Researcher: The target is a DUF600 domain-containing protein from Acinetobacter.

Target sequence: MNNLVEKQTEILNSLLQIMDSSVNGEYQSLQCTFDYYRAEDDNSVSIGEKFFYKKDDELKSEFLIYKNKAVPELVKELHTVMENHTGGNWKEFTLTLDENGKAHTKFIYE

Starting minibinder sequence: GKEKLINGYPWHFYNGKGEFLGSAPFELPKGELISEKEKEEMIESLVSSLKGVSEEDKNIVRKFFKEALDGINEIQIKEAQ

Folding the sequences together gives this model.
């Protein structure tokens, strides 16, 4: 198994590839916000995904296109890997590909 | 551009053992609040569609989907301010 950084990078790249392939044609930027909530009593989990992209200076909302449960599985794996290493339990994660082709992440722990 | 954003997004539910229970992928009409009766109907419709899921796990889905529907209404109220 690769180290934490390599695992995180693999997961993030997989999510970015799904985001890129979910838009037909050209775009200016991509953004997806993922919600992760774990109930303390039984450790059940709810995962949300909300995808936007910018095209022709307009913000658009779409569903991500993927097979099986690829997105929620990747998000759950990312959360597990990060929590195991850092002890943190983030509730929201935003992944952005900006207009310059640079990827950004933002985690909100509440 | 000022295109209108969709007020819903897919939710995915897992039990405490990490088993996938189901998803609620949907688009919602803009600007409409979901009544408590509608929430009940949507929740039971989703739960009744789940195959091979125990009653305990169905309650997990009920809980999470209720919270999601409540959250949508809160967003709609805030955007109407």
């Amino acid at each position: 198994m690769n180290n934490l950084v390599e695992k995180q990078t693999e997961i993030l790249n997989s999510l970015l590839q799904i985001m890129d392939s979910s838009v037909n044609g050209e775009y200016q930027s991509l953004q997806c916000t993922f919600d992760y909530y774990r109930a303390e009593d039984d450790n059940s989990v709810s995962i949300g995904e909300k995808f936007f992209y910018k095209k022709d200076d307009e913000l658009k909302s779409e569903f991500l296109i993927y097979k099986n449960k690829a997105v929620p599985e990747l998000v759950k794996e990312l959360h597990t890997v990060m929590e195991n290493h850092t002890g943190g339990n983030w509730k929201e994660f935003t992944l952005t590909l900006d207009e310059n082709g640079k990827a950004h992440t933002k985690f909100i722990y509440e | 551009g000022k295109e209108k954003l969709i007020n819903g997004y897919p939710w995915h539910f897992y039990n405490g053992k990490g088993e996938f229970l189901g998803s609620a992928p949907f688009e919602l009409p803009k600007g409409e609040l979901i009544s408590e009766k509608e929430k009940e109907e949507m929740i039971e419709s989703l739960v009744s569609s789940l195959k091979g899921v125990s009653e305990e796990d169905k309650n997990i889905v009920r809980k999470f989907f209720k919270e999601a529907l409540d959250g949508i209404n809160e967003i709609q109220i805030k955007e109407a301010q």

Modeller: All structures and binding effects here are predictions, not measurements.

Researcher: Binder loop residue N15 grazes target N43 and S44. What does N15D do?

Modeller: Predicted affinity falls sharply. Aspartate keeps the same marginal contacts, so they don't explain the drop. Its negative charge may be unwelcome near target D41 and D42.

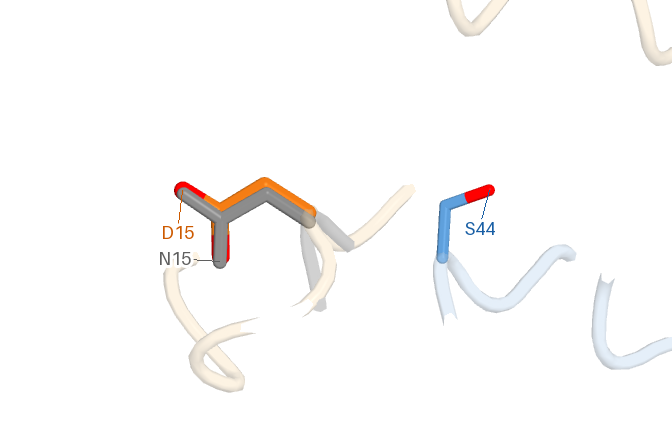
N15D beside target S44, with the old side chain gray, the new one orange and target residues blue. The close-ups each come from a single predicted structure, whose polar contacts are dashed; the text counts only contacts that most of the models share.

Researcher: In the binder's second helix, I60 rests against target S44. What about I60K?

Modeller: The calculation disfavors it. Lysine only brushes target D42, and binder F64 loses its packing against target S44 and V45. Lysine may fit poorly alongside that bulky neighbor.

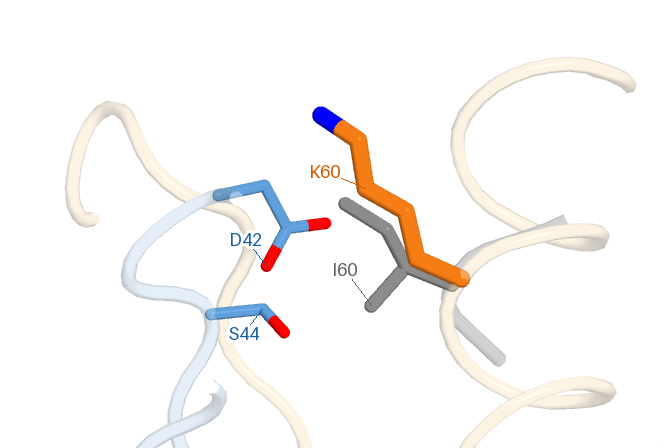
I60K with target D42 and S44.

Researcher: F13, in the binder's first strand, lies against target S46. How does F13Y fare?

Modeller: Predicted affinity is about the same, so F13 stays. Tyrosine meets the same serine, suggesting that its hydroxyl adds little.

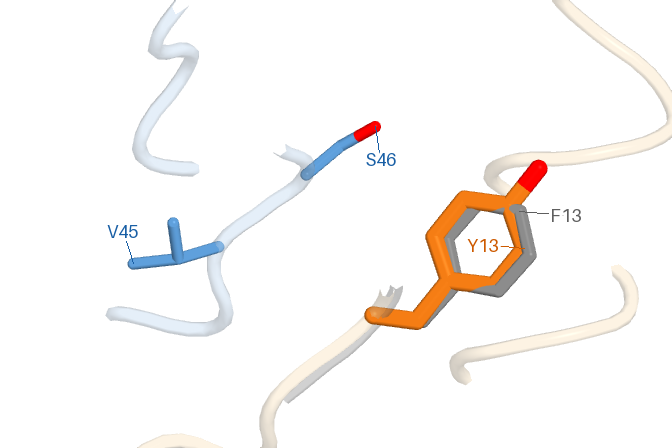
F13Y with target V45 and S46.

Researcher: E27L changes a residue in the binder's second strand that touches target F63. What happens?

Modeller: The calculation shows no clear preference, and E27 remains. Leucine has no stable target contact, so the original one is probably dispensable.

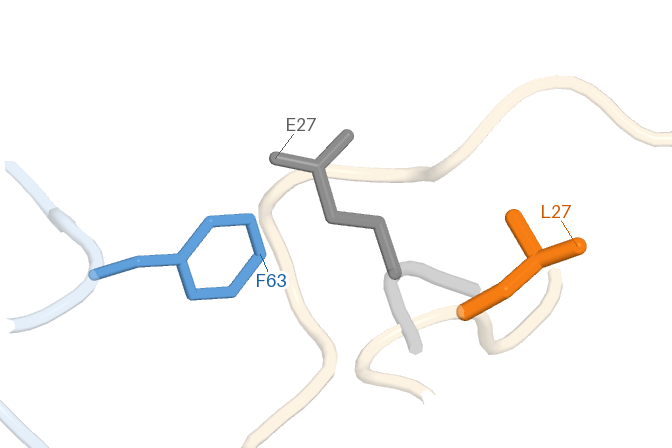
E27L with target F63.

Researcher: Back in the binder's second helix, F64 sits against target Y37, S44, V45 and S46. What comes of F64N?

Modeller: Predicted affinity rises, making this mutant the best design so far. Asparagine trades the ring's packing for a hydrogen bond to target S44, while binder I60 stops packing against that serine. A small polar side chain seems to suit this serine-bearing surface better than a large ring.

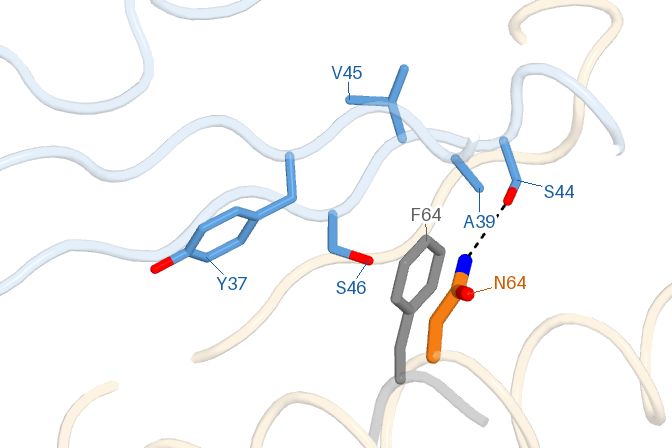
F64N with target Y37, A39, S44, V45 and S46.

Researcher: With binder N64 now hydrogen-bonded to target S44, what does N64Y do?

Modeller: It is disfavored by the calculation, so N64 is kept. Tyrosine contacts target Y37 and A39 and restores binder I60's packing, but gives up the hydrogen bond. Binder Y14 also loses contact with target I47, and binder K63 loses its salt bridge to target D42. An aromatic ring here may keep the binder from seating well.

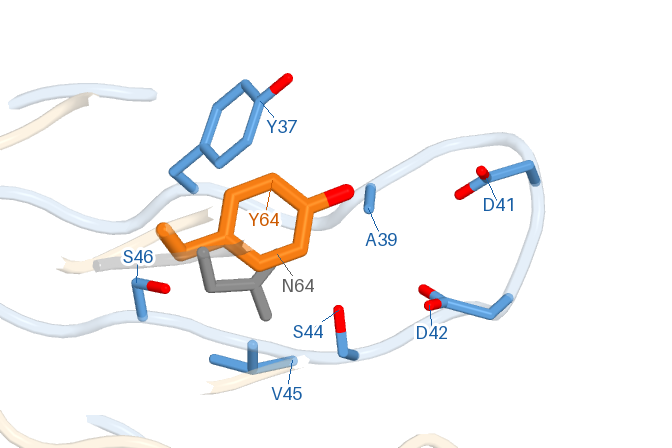
N64Y with target residues including Y37, A39, D42 and S44.

Researcher: W11, in the binder's first strand, covers target S46, I47 and G48. And W11L?

Modeller: Predicted affinity hardly moves, and W11 stays. Leucine only skims target I47 and G48, so tryptophan's broad face appears not to be essential.

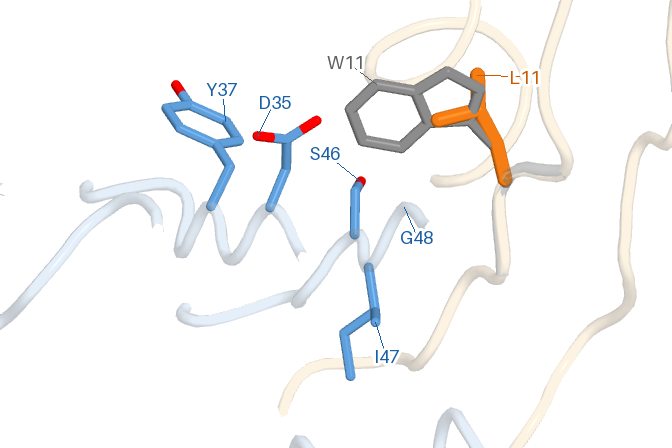
W11L with target D35, Y37, S46, I47 and G48.

Researcher: Binder G8, in the same strand, has no consistent target contact. How does G8K compare?

Modeller: The calculation favors it, and K8 joins N64 in the best design so far. Its backbone hydrogen-bonds to target S61, and the residue lies against target E62 and F63, forming a salt bridge with E62. Binder L5 and H12 lose packing against target F52 and I47, respectively. The gain plausibly comes from anchoring more of the strand, helped by replacing flexible glycine.

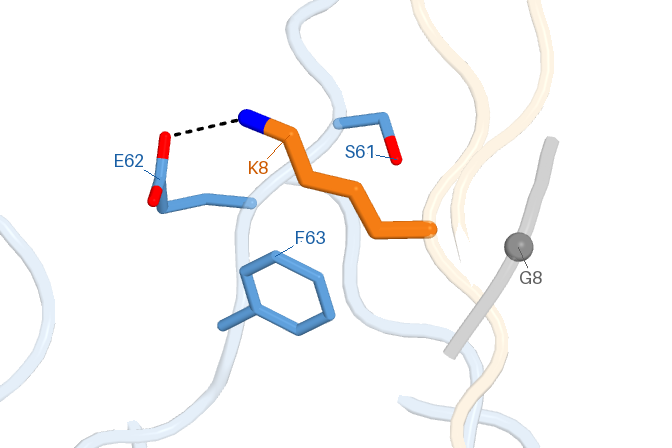
G8K with target S61, E62 and F63, the old binder overlaid on the new pose.

Researcher: E67, in the binder's second helix, also lacks a steady partner on the target. What about E67H?

Modeller: Predicted affinity holds level, so the edit is not kept. Histidine settles against target Y37, apparently adding little.

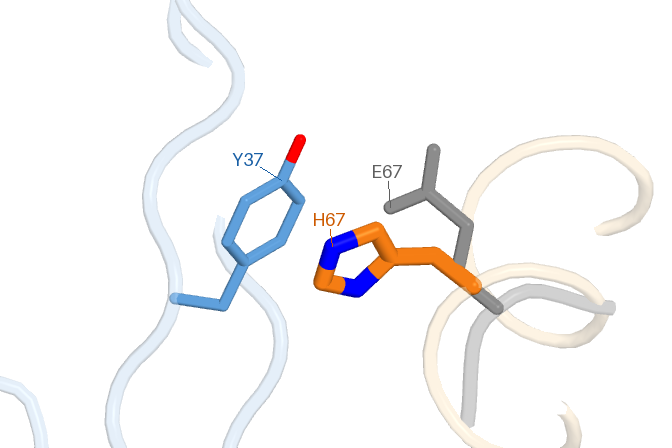
E67H with target Y37.

Researcher: A turn further along, binder G71 makes no lasting target contact. What does G71K bring?

Modeller: The calculation rates it about equal, and G71 remains. Lysine forms salt bridges with target D35 and E92, and binder L5 gains contact with target K60 and S61. The cost of taking the charged groups out of water may offset their attraction.

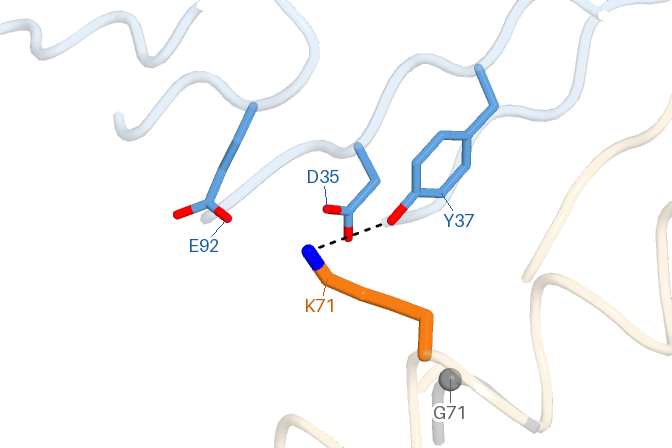
G71K with target D35, Y37 and E92.

Researcher: K4E reverses a charge in a binder loop, at a residue with no regular target contact. Does it matter?

Modeller: Predicted affinity is essentially unchanged, so K4 stays. Glutamate finds no stable partner either, although binder H12 regains contact with target I47. This position probably lies too far away for its charge to count.

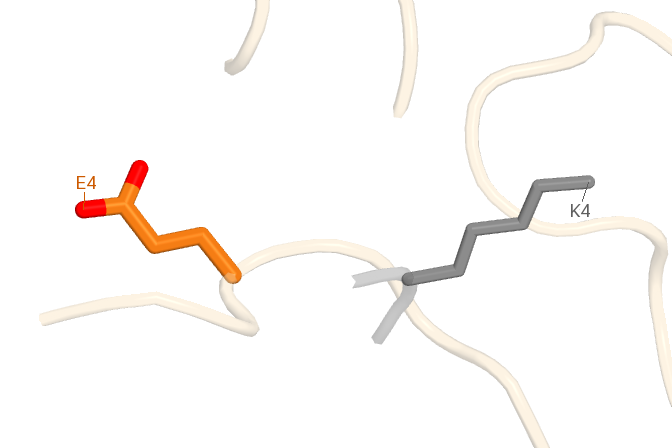
K4E, with the old binder overlaid on the new pose and no target residue near enough to draw.

Researcher: F26, in the binder's second strand, only brushes target F63. How does F26I do?

Modeller: Predicted affinity rises, and I26 is carried forward with K8 and N64. Isoleucine's own contact is just as faint, but binder P25 now rests on target F63, and binder L5 on target K60 and S61. The effect may be indirect: beta-branched isoleucine suits strands and could help position its neighbors.

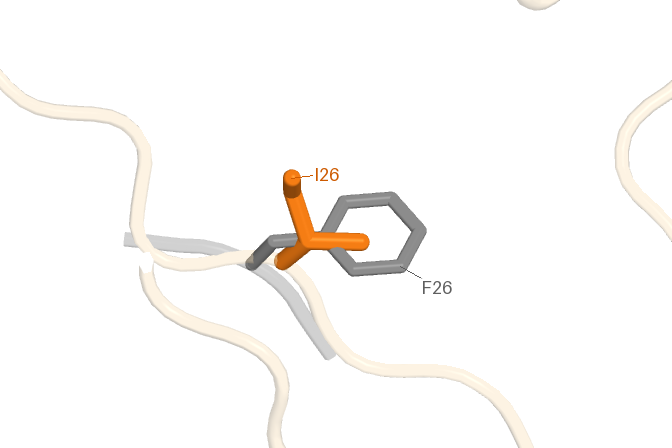
F26I, with no target residue close enough to show.

Researcher: In the best design so far, binder I60 only grazes target D42 and S44. What does I60K do in this setting?

Modeller: This time the calculation is indifferent, and I60 is retained. Lysine packs against target D42 and forms a salt bridge with it, while binder K63 loses its own bridge to D42. One lysine seems simply to replace the other. The earlier penalty evidently depends on the surrounding sequence, possibly on binder F64.

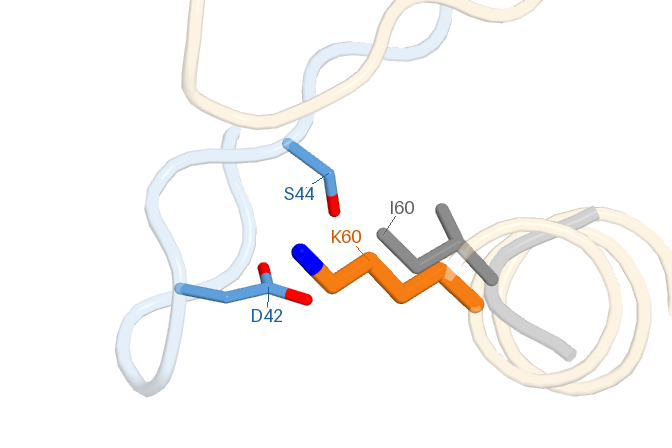
I60K beside target D42 and S44.

Researcher: Binder K8 now hydrogen-bonds with target S61 and lies along target E62 and F63. What happens with K8V?

Modeller: There is little change in predicted affinity, and K8 stays. Valine keeps the backbone hydrogen bond and the packing, though binder L5 slips off target K60 and S61. This suggests that the advantage over glycine needs no positive charge.

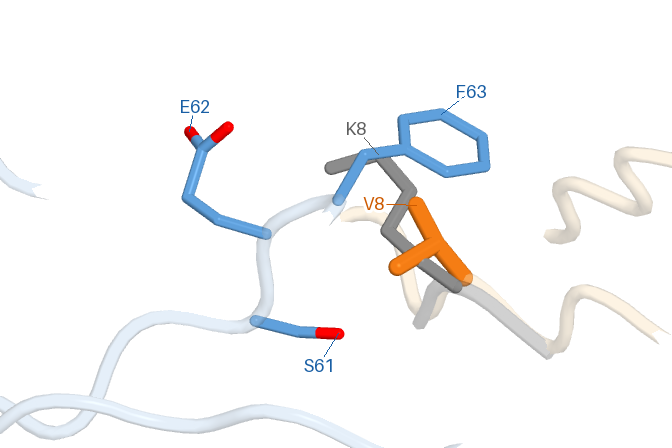
K8V with target S61, E62 and F63.

Researcher: Binder loop residue G16 lightly touches target D42, N43 and S44. And G16A?

Modeller: The mutant is neither favored nor disfavored by the calculation, so G16 remains. Alanine touches the same residues just as lightly. Binder K63 gains packing against target D41, while binder E67 loses a hydrogen bond to target Y37. There seems to be room for a methyl group, but no reward.

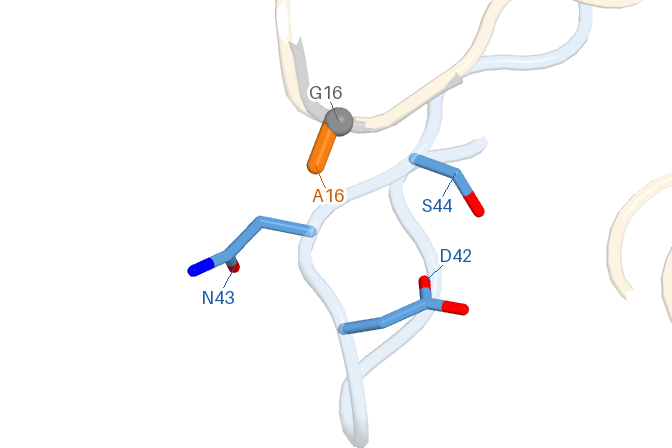
G16A with target D42, N43 and S44.

Researcher: I6, in the binder's first strand, makes glancing contact with target S61. What does I6F do?

Modeller: Predicted affinity stays about where it is, and the edit is dropped. The ring also just skims S61, so its bulk likely goes unused. Binder K8 regains its salt bridge to target E62, while binder L5 leaves target K60 and S61.

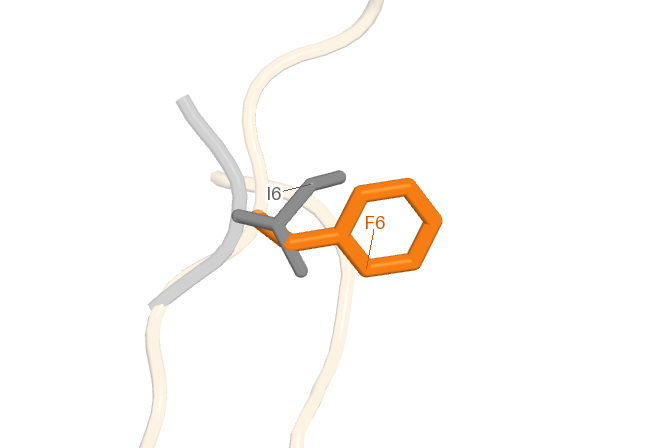
I6F, with no target residue within drawing range.

Researcher: Binder I26 has only its faint contact with target F63. How does I26R fare?

Modeller: The calculation strongly disfavors it, so I26 stays. Arginine still grazes F63. Binder K8 gains the salt bridge to target E62 but loses its hydrogen bond to the backbone of target S61, and binder L5 loses target K60 and S61. Neutral mutants shed those L5 contacts too, so their loss alone can't explain the fall. A long, charged side chain may disturb the binder's own packing.

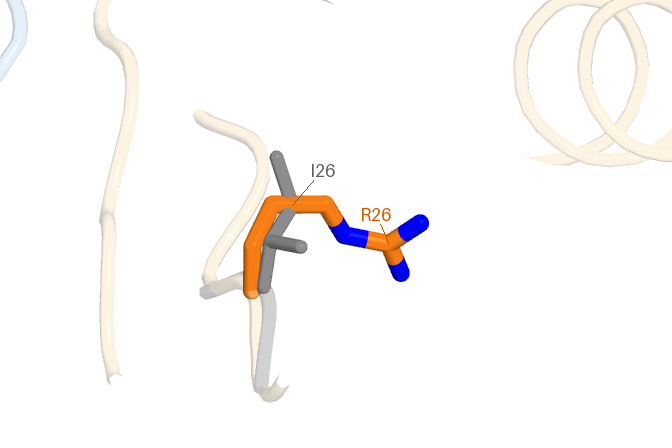
I26R, with no target residue near enough to appear.

Researcher: What about I6G, removing the side chain where the binder skims target S61?

Modeller: Predicted affinity is much the same, and I6 is kept. Glycine retains the slight contact, while binder L5 again comes off target K60 and S61. With both a ring and glycine tolerated, side-chain size seems unimportant here.

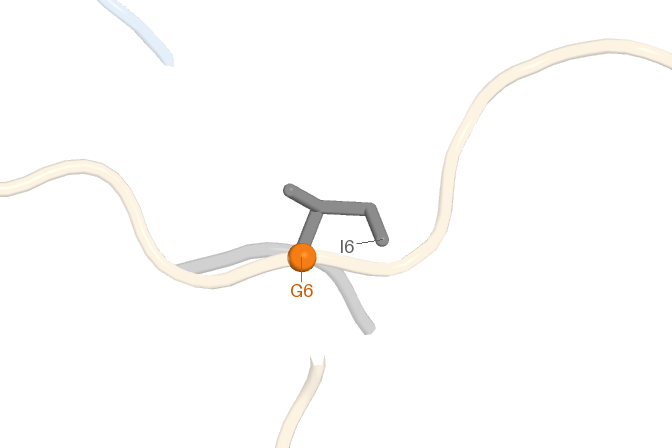
I6G, with no target residue close enough to draw.

Researcher: Which design is best overall?

Modeller: The one combining G8K, F26I and F64N. Its predicted affinity is far above the starting design's, and its interface is modelled with confidence.

Final sequence: GKEKLINKYPWHFYNGKGEFLGSAPIELPKGELISEKEKEEMIESLVSSLKGVSEEDKNIVRKNFKEALDGINEIQIKEAQ

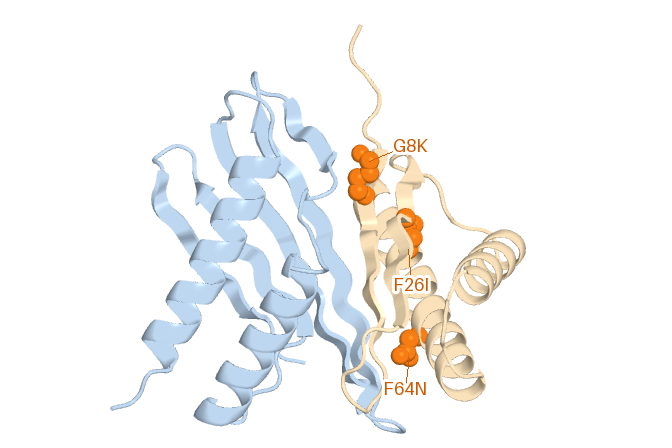
The whole final complex, with the target pale blue, the binder pale orange and side chains that differ from the start as orange spheres.

Researcher: What does this target want from a binder?

Modeller: The predictions favor a strand paired with the target's own. Binder P10, H12 and Y14 make backbone hydrogen bonds to target E49, I47 and V45, respectively. Rings with polar groups build on that pairing: H12 hydrogen-bonds to target E49 and Y66, while Y14 bonds to target E73 and rests against P72 and K76. No mutant varies these binder positions, so their importance is inferred from the structure.

At binder position 8, the calculation prefers lysine or valine to glycine, with a backbone bond to target S61 and packing against E62 and F63. At position 26 it favors isoleucine, probably as hydrophobic support for the fold. At position 64 it favors small, polar asparagine bonded to target S44, beside binder K63's salt bridges to target D41 and D42.

The predictions argue against aspartate at binder position 15, arginine at 26, and phenylalanine or tyrosine at 64. Lysine at 60 is neutral at best, and extra salt bridges alone bring no clear rise in predicted affinity.